# Mutating a minibinder against PhoB

The target is the phosphate regulon transcriptional regulatory protein PhoB, from Roseobacteraceae.

Target sequence: MYRILHVEDDDDIREICRISFDFAGLTDVVQCHDAFSALEVCDDHEPDLLLLDQMMPGMNGMELLAELRKKPAYQDVPAVFFSALSQESERDEMMRSGAIDIISKPFDPMTLGEKIWKFFET

Starting minibinder: SLEDIIRLARHLAERFVPSEKREEVEELIEELEKAEEDELSEEEIKRLSDKLSEIFIALEVLYYEKRRNQ

The predicted pose of the binder on its target:
């Protein structure tokens, strides 16, 4: 069973994602409401995929990824950001930070699970 | 599968669809259930599914706007 660490500060969006993950059979998901909560639990888990919202108060997604990358267990874990893409330079910055892809917000909850599964198929 | 799509749409609709969109979403879900029963074309199933996706994406925008305004 693949393990996912999902970080999203909006309670409603986090629950929409939970429902989408459950229906896709992605059931080993730890969801955190902010970057600091994710850092508190990350040593207890070894996720196979990081799903990080970029725009979060306090510490954003790229900053969280940089902190996680300091830990040996997280150096090679693939990361995907959720972001409202407004400029190509923002996309380039997120990709250079080490992400393997970016999921545009708003996203389609009807297809989210399939999109996540594709990250594991290779 | 179509059955899984219908189940997901119903769960999202029960939880997140406001009253002003409820009739529209329920009609689309009912059309998908009818297509499953009648085994209608893949094109029609895709069209109905795409319409549901458009509605749920639009609802997501509304949730983001509510958060920003608070």

All structures and binding effects described here were computed rather than measured.

## Phe56 to Asn, Arg67 to Phe

Mutating the binder's Phe56 to Asn and Arg67 to Phe, both in helix 3, was predicted to weaken binding greatly. Phe56 had covered PhoB's Pro109 and Met110, and Arg67 had formed a salt bridge with its Asp10. The candidate had no reliable pose, and either loss could have been responsible.

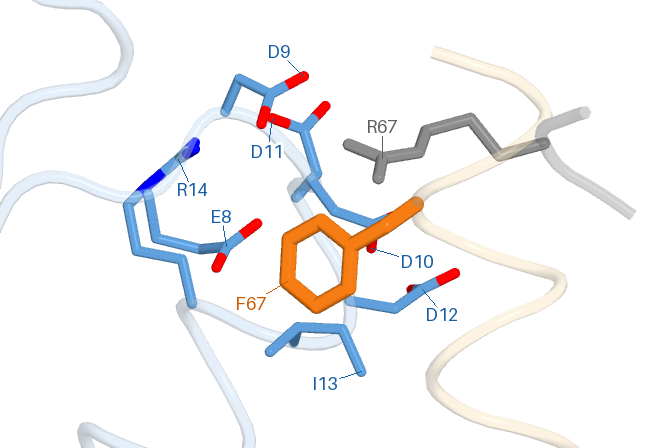
Arg67 to Phe near PhoB's Asp10, overlaid on the earlier pose, with the old side chain gray, the new one orange and target residues blue. The close-ups each come from a single predicted structure, whose polar contacts are dashed; the text follows the consensus of the predictions, so the two can differ.

## Leu8 to Ala, Tyr63 to Phe

Leu8 to Ala in helix 1, with Tyr63 to Phe in helix 3, left predicted binding about the same. Ala8 kept PhoB's Phe23 but lost its Ile19 and Met110. The binder's His11 reached that isoleucine instead, and Phe63 and Leu12 picked up PhoB's Ile16, perhaps compensating. Neither mutation was kept.

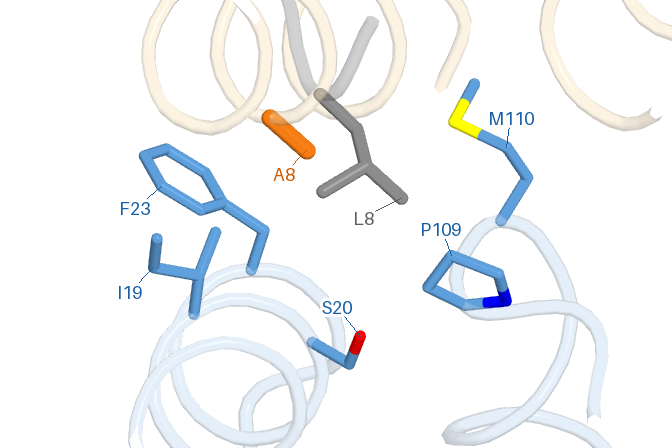
Leu8 to Ala beside PhoB's Ile19, Phe23 and Met110.

## Leu12 to Ala, Tyr64 to Phe

With Leu12 to Ala and Tyr64 to Phe, the candidate was predicted to bind far worse, and its placement was uncertain. Leu12, in helix 1, had rested against PhoB's Pro109, while Tyr64, in helix 3, had hydrogen-bonded to its Lys105. The pair removed both nonpolar bulk and a hydroxyl.

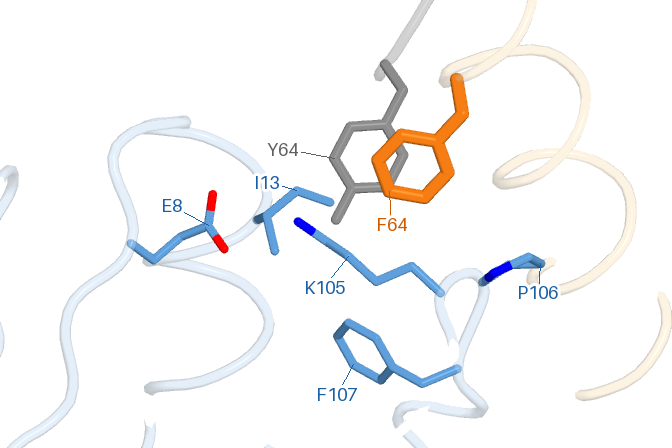
Tyr64 to Phe near PhoB's Ile13 and Lys105.

## Phe16 to Trp, Arg67 to Glu

Phe16 to Trp and Arg67 to Glu were predicted to impair binding. In helix 1, the larger ring traded PhoB's Glu15 for its Ile13. Glu67 replaced a salt bridge with a negative charge near the target's Asp10 and Asp12, a likely repulsion. The binder's Tyr64 also lost its hydrogen bond.

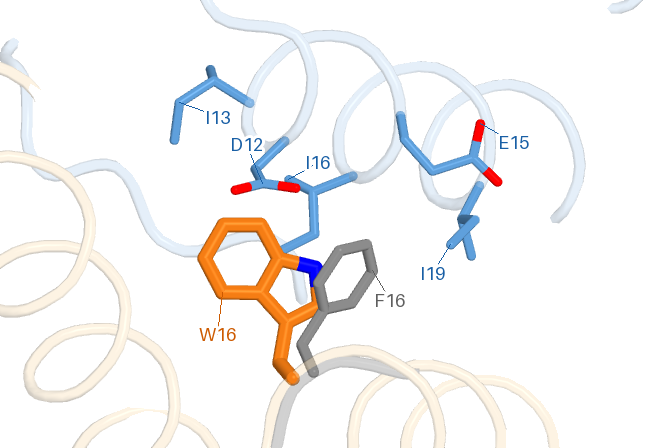
Phe16 to Trp beside PhoB's Asp12, Ile13 and Ile16.

## Leu12 to Asp, Arg15 to Asn

Two helix 1 mutations, Leu12 to Asp and Arg15 to Asn, were predicted to destabilize the complex severely. No dependable pose emerged. Aspartate probably suited the nonpolar surface at PhoB's Pro109 poorly, and neutral asparagine could not replace Arg15's salt bridge to the target's Glu15.

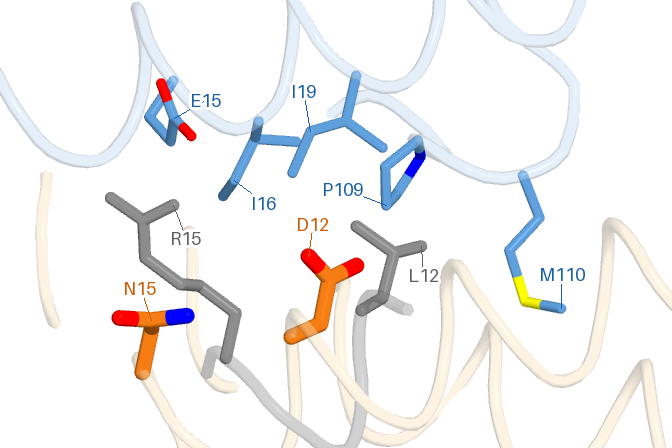
Leu12 to Asp and Arg15 to Asn near PhoB's Glu15 and Pro109.

## Ala9 to Gly, Tyr64 to Ala

Ala9 to Gly and Tyr64 to Ala made little difference to predicted binding and were not retained. Gly9, in helix 1, only grazed PhoB's Met110, and Ala64 gave up the tyrosine's contacts with the target's Ile13 and Lys105. Tyr64 thus looked dispensable, which cast suspicion on Leu12 to Ala in the earlier pair.

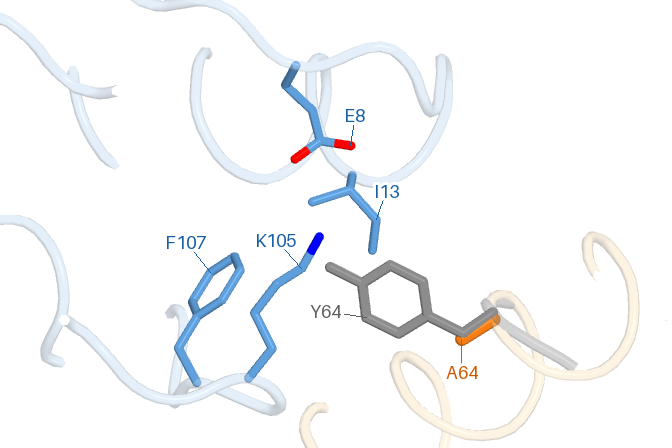
Tyr64 to Ala near PhoB's Ile13 and Lys105.

## Arg15 to Met, Ser53 to Gln

The candidate carrying Arg15 to Met and Ser53 to Gln was predicted to bind much worse, and could not be placed reliably. Methionine preserved a long side chain but not the charge that attracted PhoB's Glu15. In helix 3, glutamine may have been too long to reproduce Ser53's hydrogen bond to the target's Asp108.

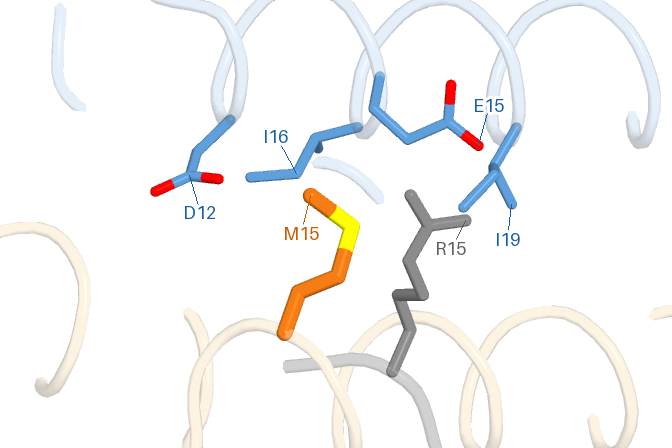
Arg15 to Met near PhoB's Asp12 and Glu15.

## Ile5 to Leu, Phe16 to Leu

Ile5 to Leu and Phe16 to Leu, both in helix 1, were predicted to weaken binding. Ile5 had merely brushed PhoB's Met110, whereas Phe16 had lain against its Asp12, Glu15 and Ile16. Branched leucine may have fitted that surface poorly, but the uncertain pose left the cause open.

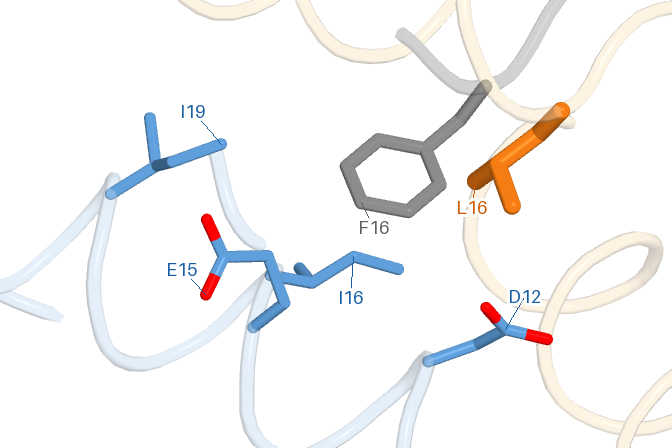
Phe16 to Leu, overlaid on the earlier pose, near PhoB's Asp12, Glu15 and Ile16.

## His11 to Val, Tyr63 to Thr

Predicted binding was essentially unchanged by His11 to Val and Tyr63 to Thr. Nonpolar Val11 touched PhoB's Ile19 as well as its Phe23, and Thr63 met the target's Ile13 instead of its Asp12. Both positions seemed to accept smaller side chains, but the starting design remained the best design so far.

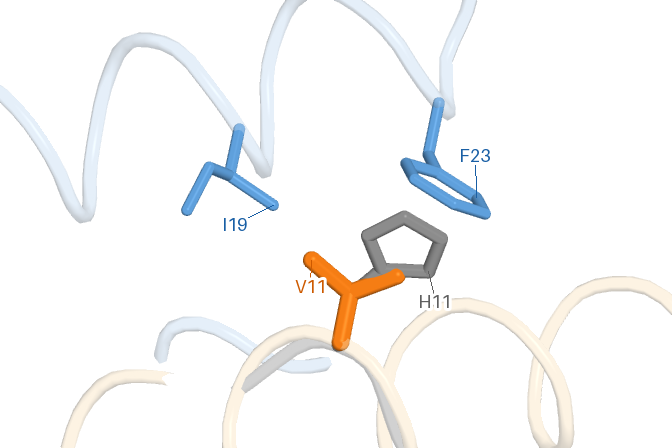
His11 to Val beside PhoB's Ile19 and Phe23.

## Phe16 to Met, Glu60 to Gln

Phe16 to Met and Glu60 to Gln were predicted to strengthen binding greatly. Met16 touched only PhoB's Ile16, while the binder's Arg15 gained a salt bridge to the target's Asp12, and Leu12 reached its Met110.

In helix 3, Gln60 preserved the glutamate's contacts, including a hydrogen bond to the backbone of PhoB's Phe107. Shedding a negative charge beside an acidic target may have helped, as may methionine's flexibility, but their effects could not be separated. This became the best design so far.

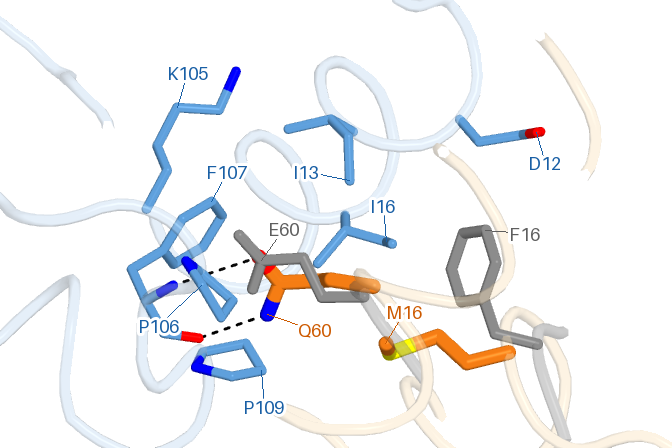
Glu60 to Gln and Phe16 to Met near PhoB's Ile16, Pro106 and Phe107.

## Arg15 to Gly, Ile57 to Ala

On that new background, Arg15 to Gly and Ile57 to Ala were predicted to impair binding severely, leaving no trustworthy pose. Glycine removed the salt bridge to PhoB's Asp12 and may have loosened helix 1. Alanine shortened a helix 3 side chain that had rested on the target's Pro106 and Asp108.

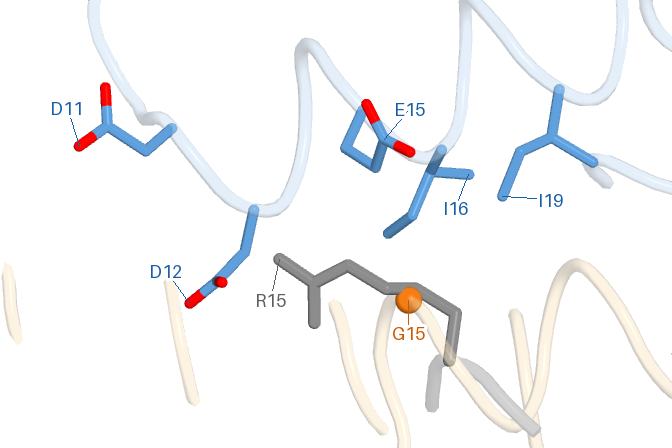
Arg15 to Gly near PhoB's Asp12, Glu15 and Ile19.

## Leu8 to Ile, Ser53 to Tyr

Combining Leu8 to Ile with Ser53 to Tyr was predicted to destabilize the complex greatly, and the pose was unresolved. Isoleucine changed the branching against PhoB's Ile19, Phe23 and Met110. Tyrosine put a large ring where serine had bonded to the target's Asp108, possibly crowding that loop.

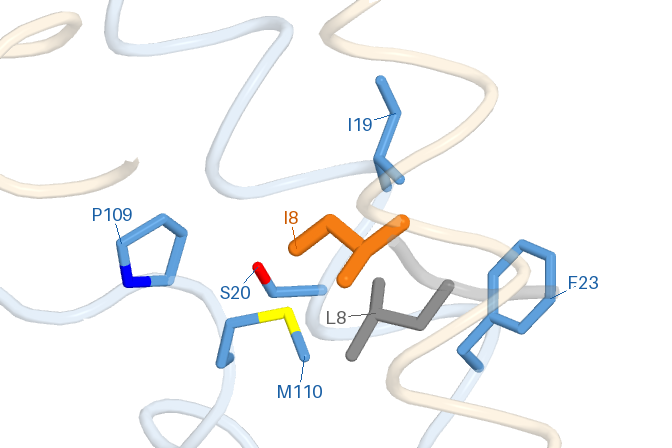
Leu8 to Ile, overlaid on the earlier pose, beside PhoB's Ile19, Phe23 and Met110.

## Ile5 to Thr, Tyr63 to His

Ile5 to Thr and Tyr63 to His were predicted to improve binding. Thr5, like isoleucine, hardly reached PhoB's Met110. Tyr63 had lain against the target's Asp12 and Ile16, whereas His63 touched its Asp10, Asp12 and Ile13 and hydrogen-bonded to Asp10. That bond was a plausible source of the gain, though histidine was never tested alone. Both mutations joined the best design so far.

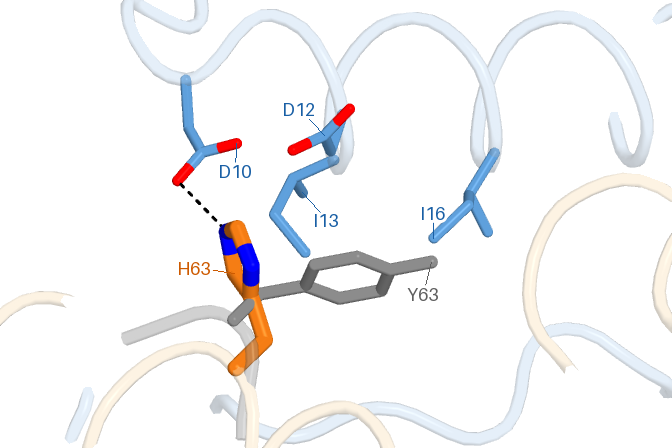
Tyr63 to His beside PhoB's Asp10, Asp12 and Ile13.

## Leu8 to Ala, Ala35 to Gly

Leu8 to Ala, now paired with Ala35 to Gly, gave a candidate predicted to bind worse. Ala8 again lost PhoB's Ile19 and Met110, and this time the binder's Leu12 also lost that methionine. Position 35, in helix 2, made no lasting target contact, but glycine could have loosened the fold. Either change might explain why this pair fared worse than the earlier Ala8 candidate.

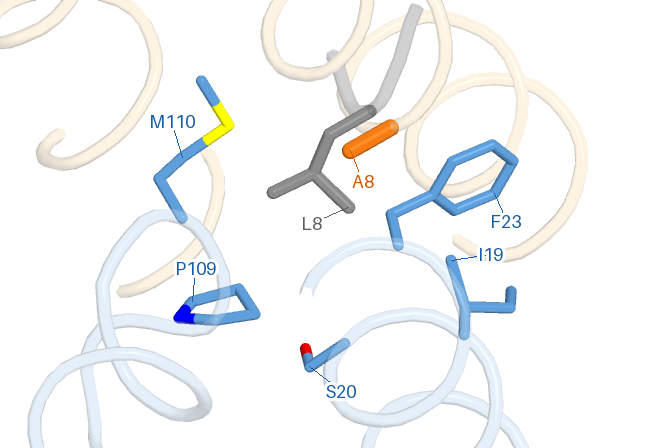
Leu8 to Ala near PhoB's Ile19, Phe23 and Met110.

## Leu12 to Phe, His63 to Met

Leu12 to Phe and His63 to Met were predicted to weaken binding sharply. Phe12 kept the leucine's partners and added PhoB's Ile16, so its contacts did not explain the drop. Met63 lost the hydrogen bond to the target's Asp10, which may have contributed.

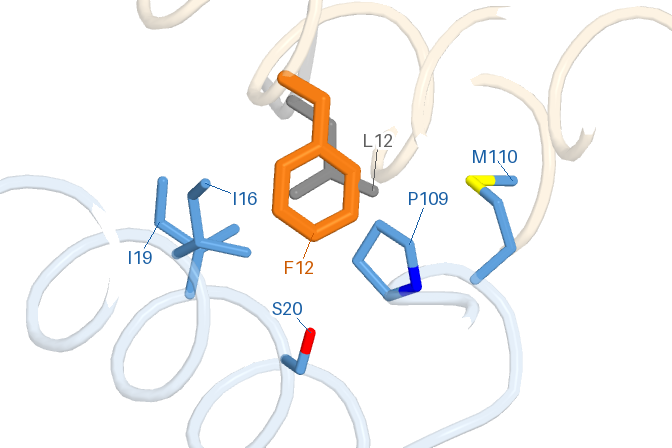
Leu12 to Phe among PhoB's Ile16, Ile19, Pro109 and Met110.

## Ile57 to Asn, His63 to Asn

With Ile57 to Asn and His63 to Asn, the binder was predicted to bind far worse and had no convincing pose. Position 57 became polar where it had covered PhoB's Pro106. Asparagine can donate a hydrogen bond, but at position 63 it may have been too short to reach the target's Asp10.

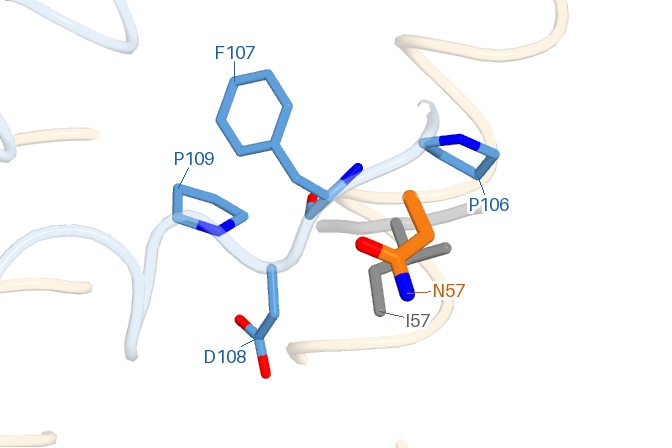
Ile57 to Asn near PhoB's Pro106 and Asp108.

## Phe56 to Arg, Tyr64 to Asp

Phe56 to Arg and Tyr64 to Asp were predicted to impair binding greatly, again without a reliable pose. Arginine brought charge to the site facing PhoB's nonpolar Pro109 and Met110. Aspartate replaced a ring beside the target's Ile13 and Lys105, and may have been unwelcome near its acidic residues.

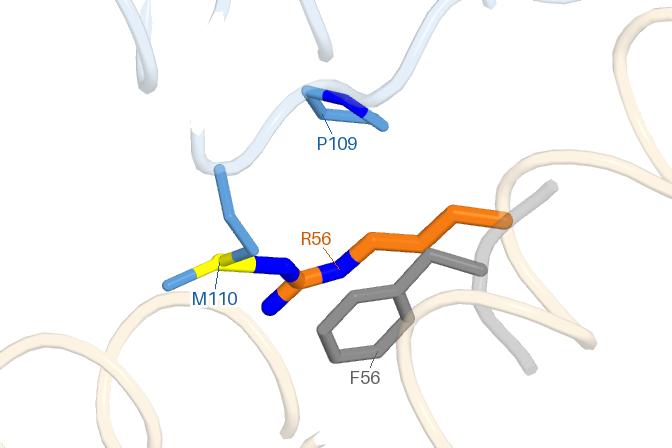
Phe56 to Arg beside PhoB's Pro109 and Met110.

## Met16 to Arg, Gln60 to Met

Met16 to Arg and Gln60 to Met were predicted to destabilize the complex substantially. Arg16 lost PhoB's Ile16 and found no stable partner. Met60 added nonpolar contacts with the target's Ile13 and Pro109, but its side chain could not hydrogen-bond to the Phe107 backbone there. The binder's Tyr64 also lost its bond to PhoB's Lys105.

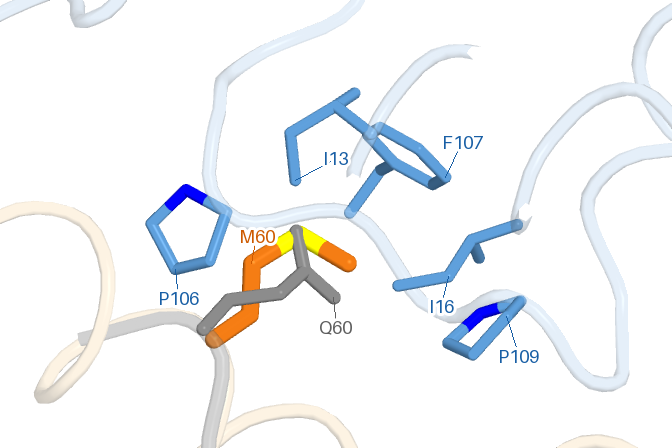
Gln60 to Met near PhoB's Ile13, Pro106, Phe107 and Pro109.

## The final design

The best design overall carried Ile5 to Thr, Phe16 to Met, Glu60 to Gln and Tyr63 to His. It was predicted to bind far better than the start, with a confidently modelled interface.

Final sequence: SLEDTIRLARHLAERMVPSEKREEVEELIEELEKAEEDELSEEEIKRLSDKLSEIFIALQVLHYEKRRNQ

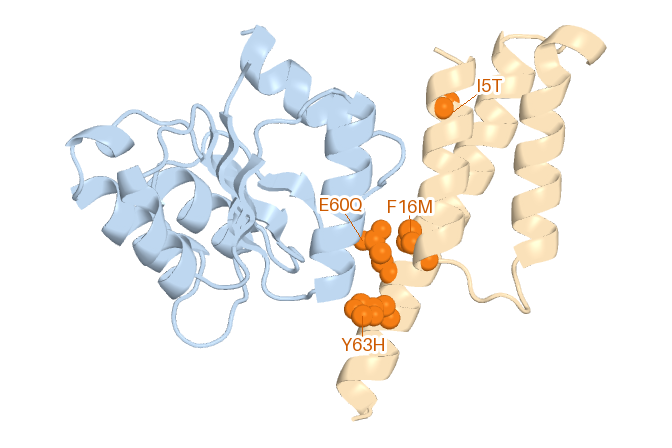
The final complex, with PhoB pale blue, the binder pale orange and side chains that differ from the start as orange spheres.

## What PhoB wants from a binder

The predictions favored nonpolar side chains on helices 1 and 3: Leu8, Leu12, Met16, Phe56 and Ile57, covering PhoB's Ile16, Ile19, Phe23, Pro106, Pro109 and Met110. Around these, they favored the binder's Arg15, Arg67 and His63 facing the target's acidic Asp10, Asp12 and Glu15. At PhoB's loop, they favored a small Ser53 bonding to Asp108 and a neutral Gln60 bonding to the Phe107 backbone.

Binder positions 9, 11 and 64 tolerated some smaller residues. The predictions disfavored polar or charged replacements at 12, 56 and 57, bulk at 53, and removing positive charge at 15 or 67. Because mutations always came in pairs, each single-position preference remains an inference.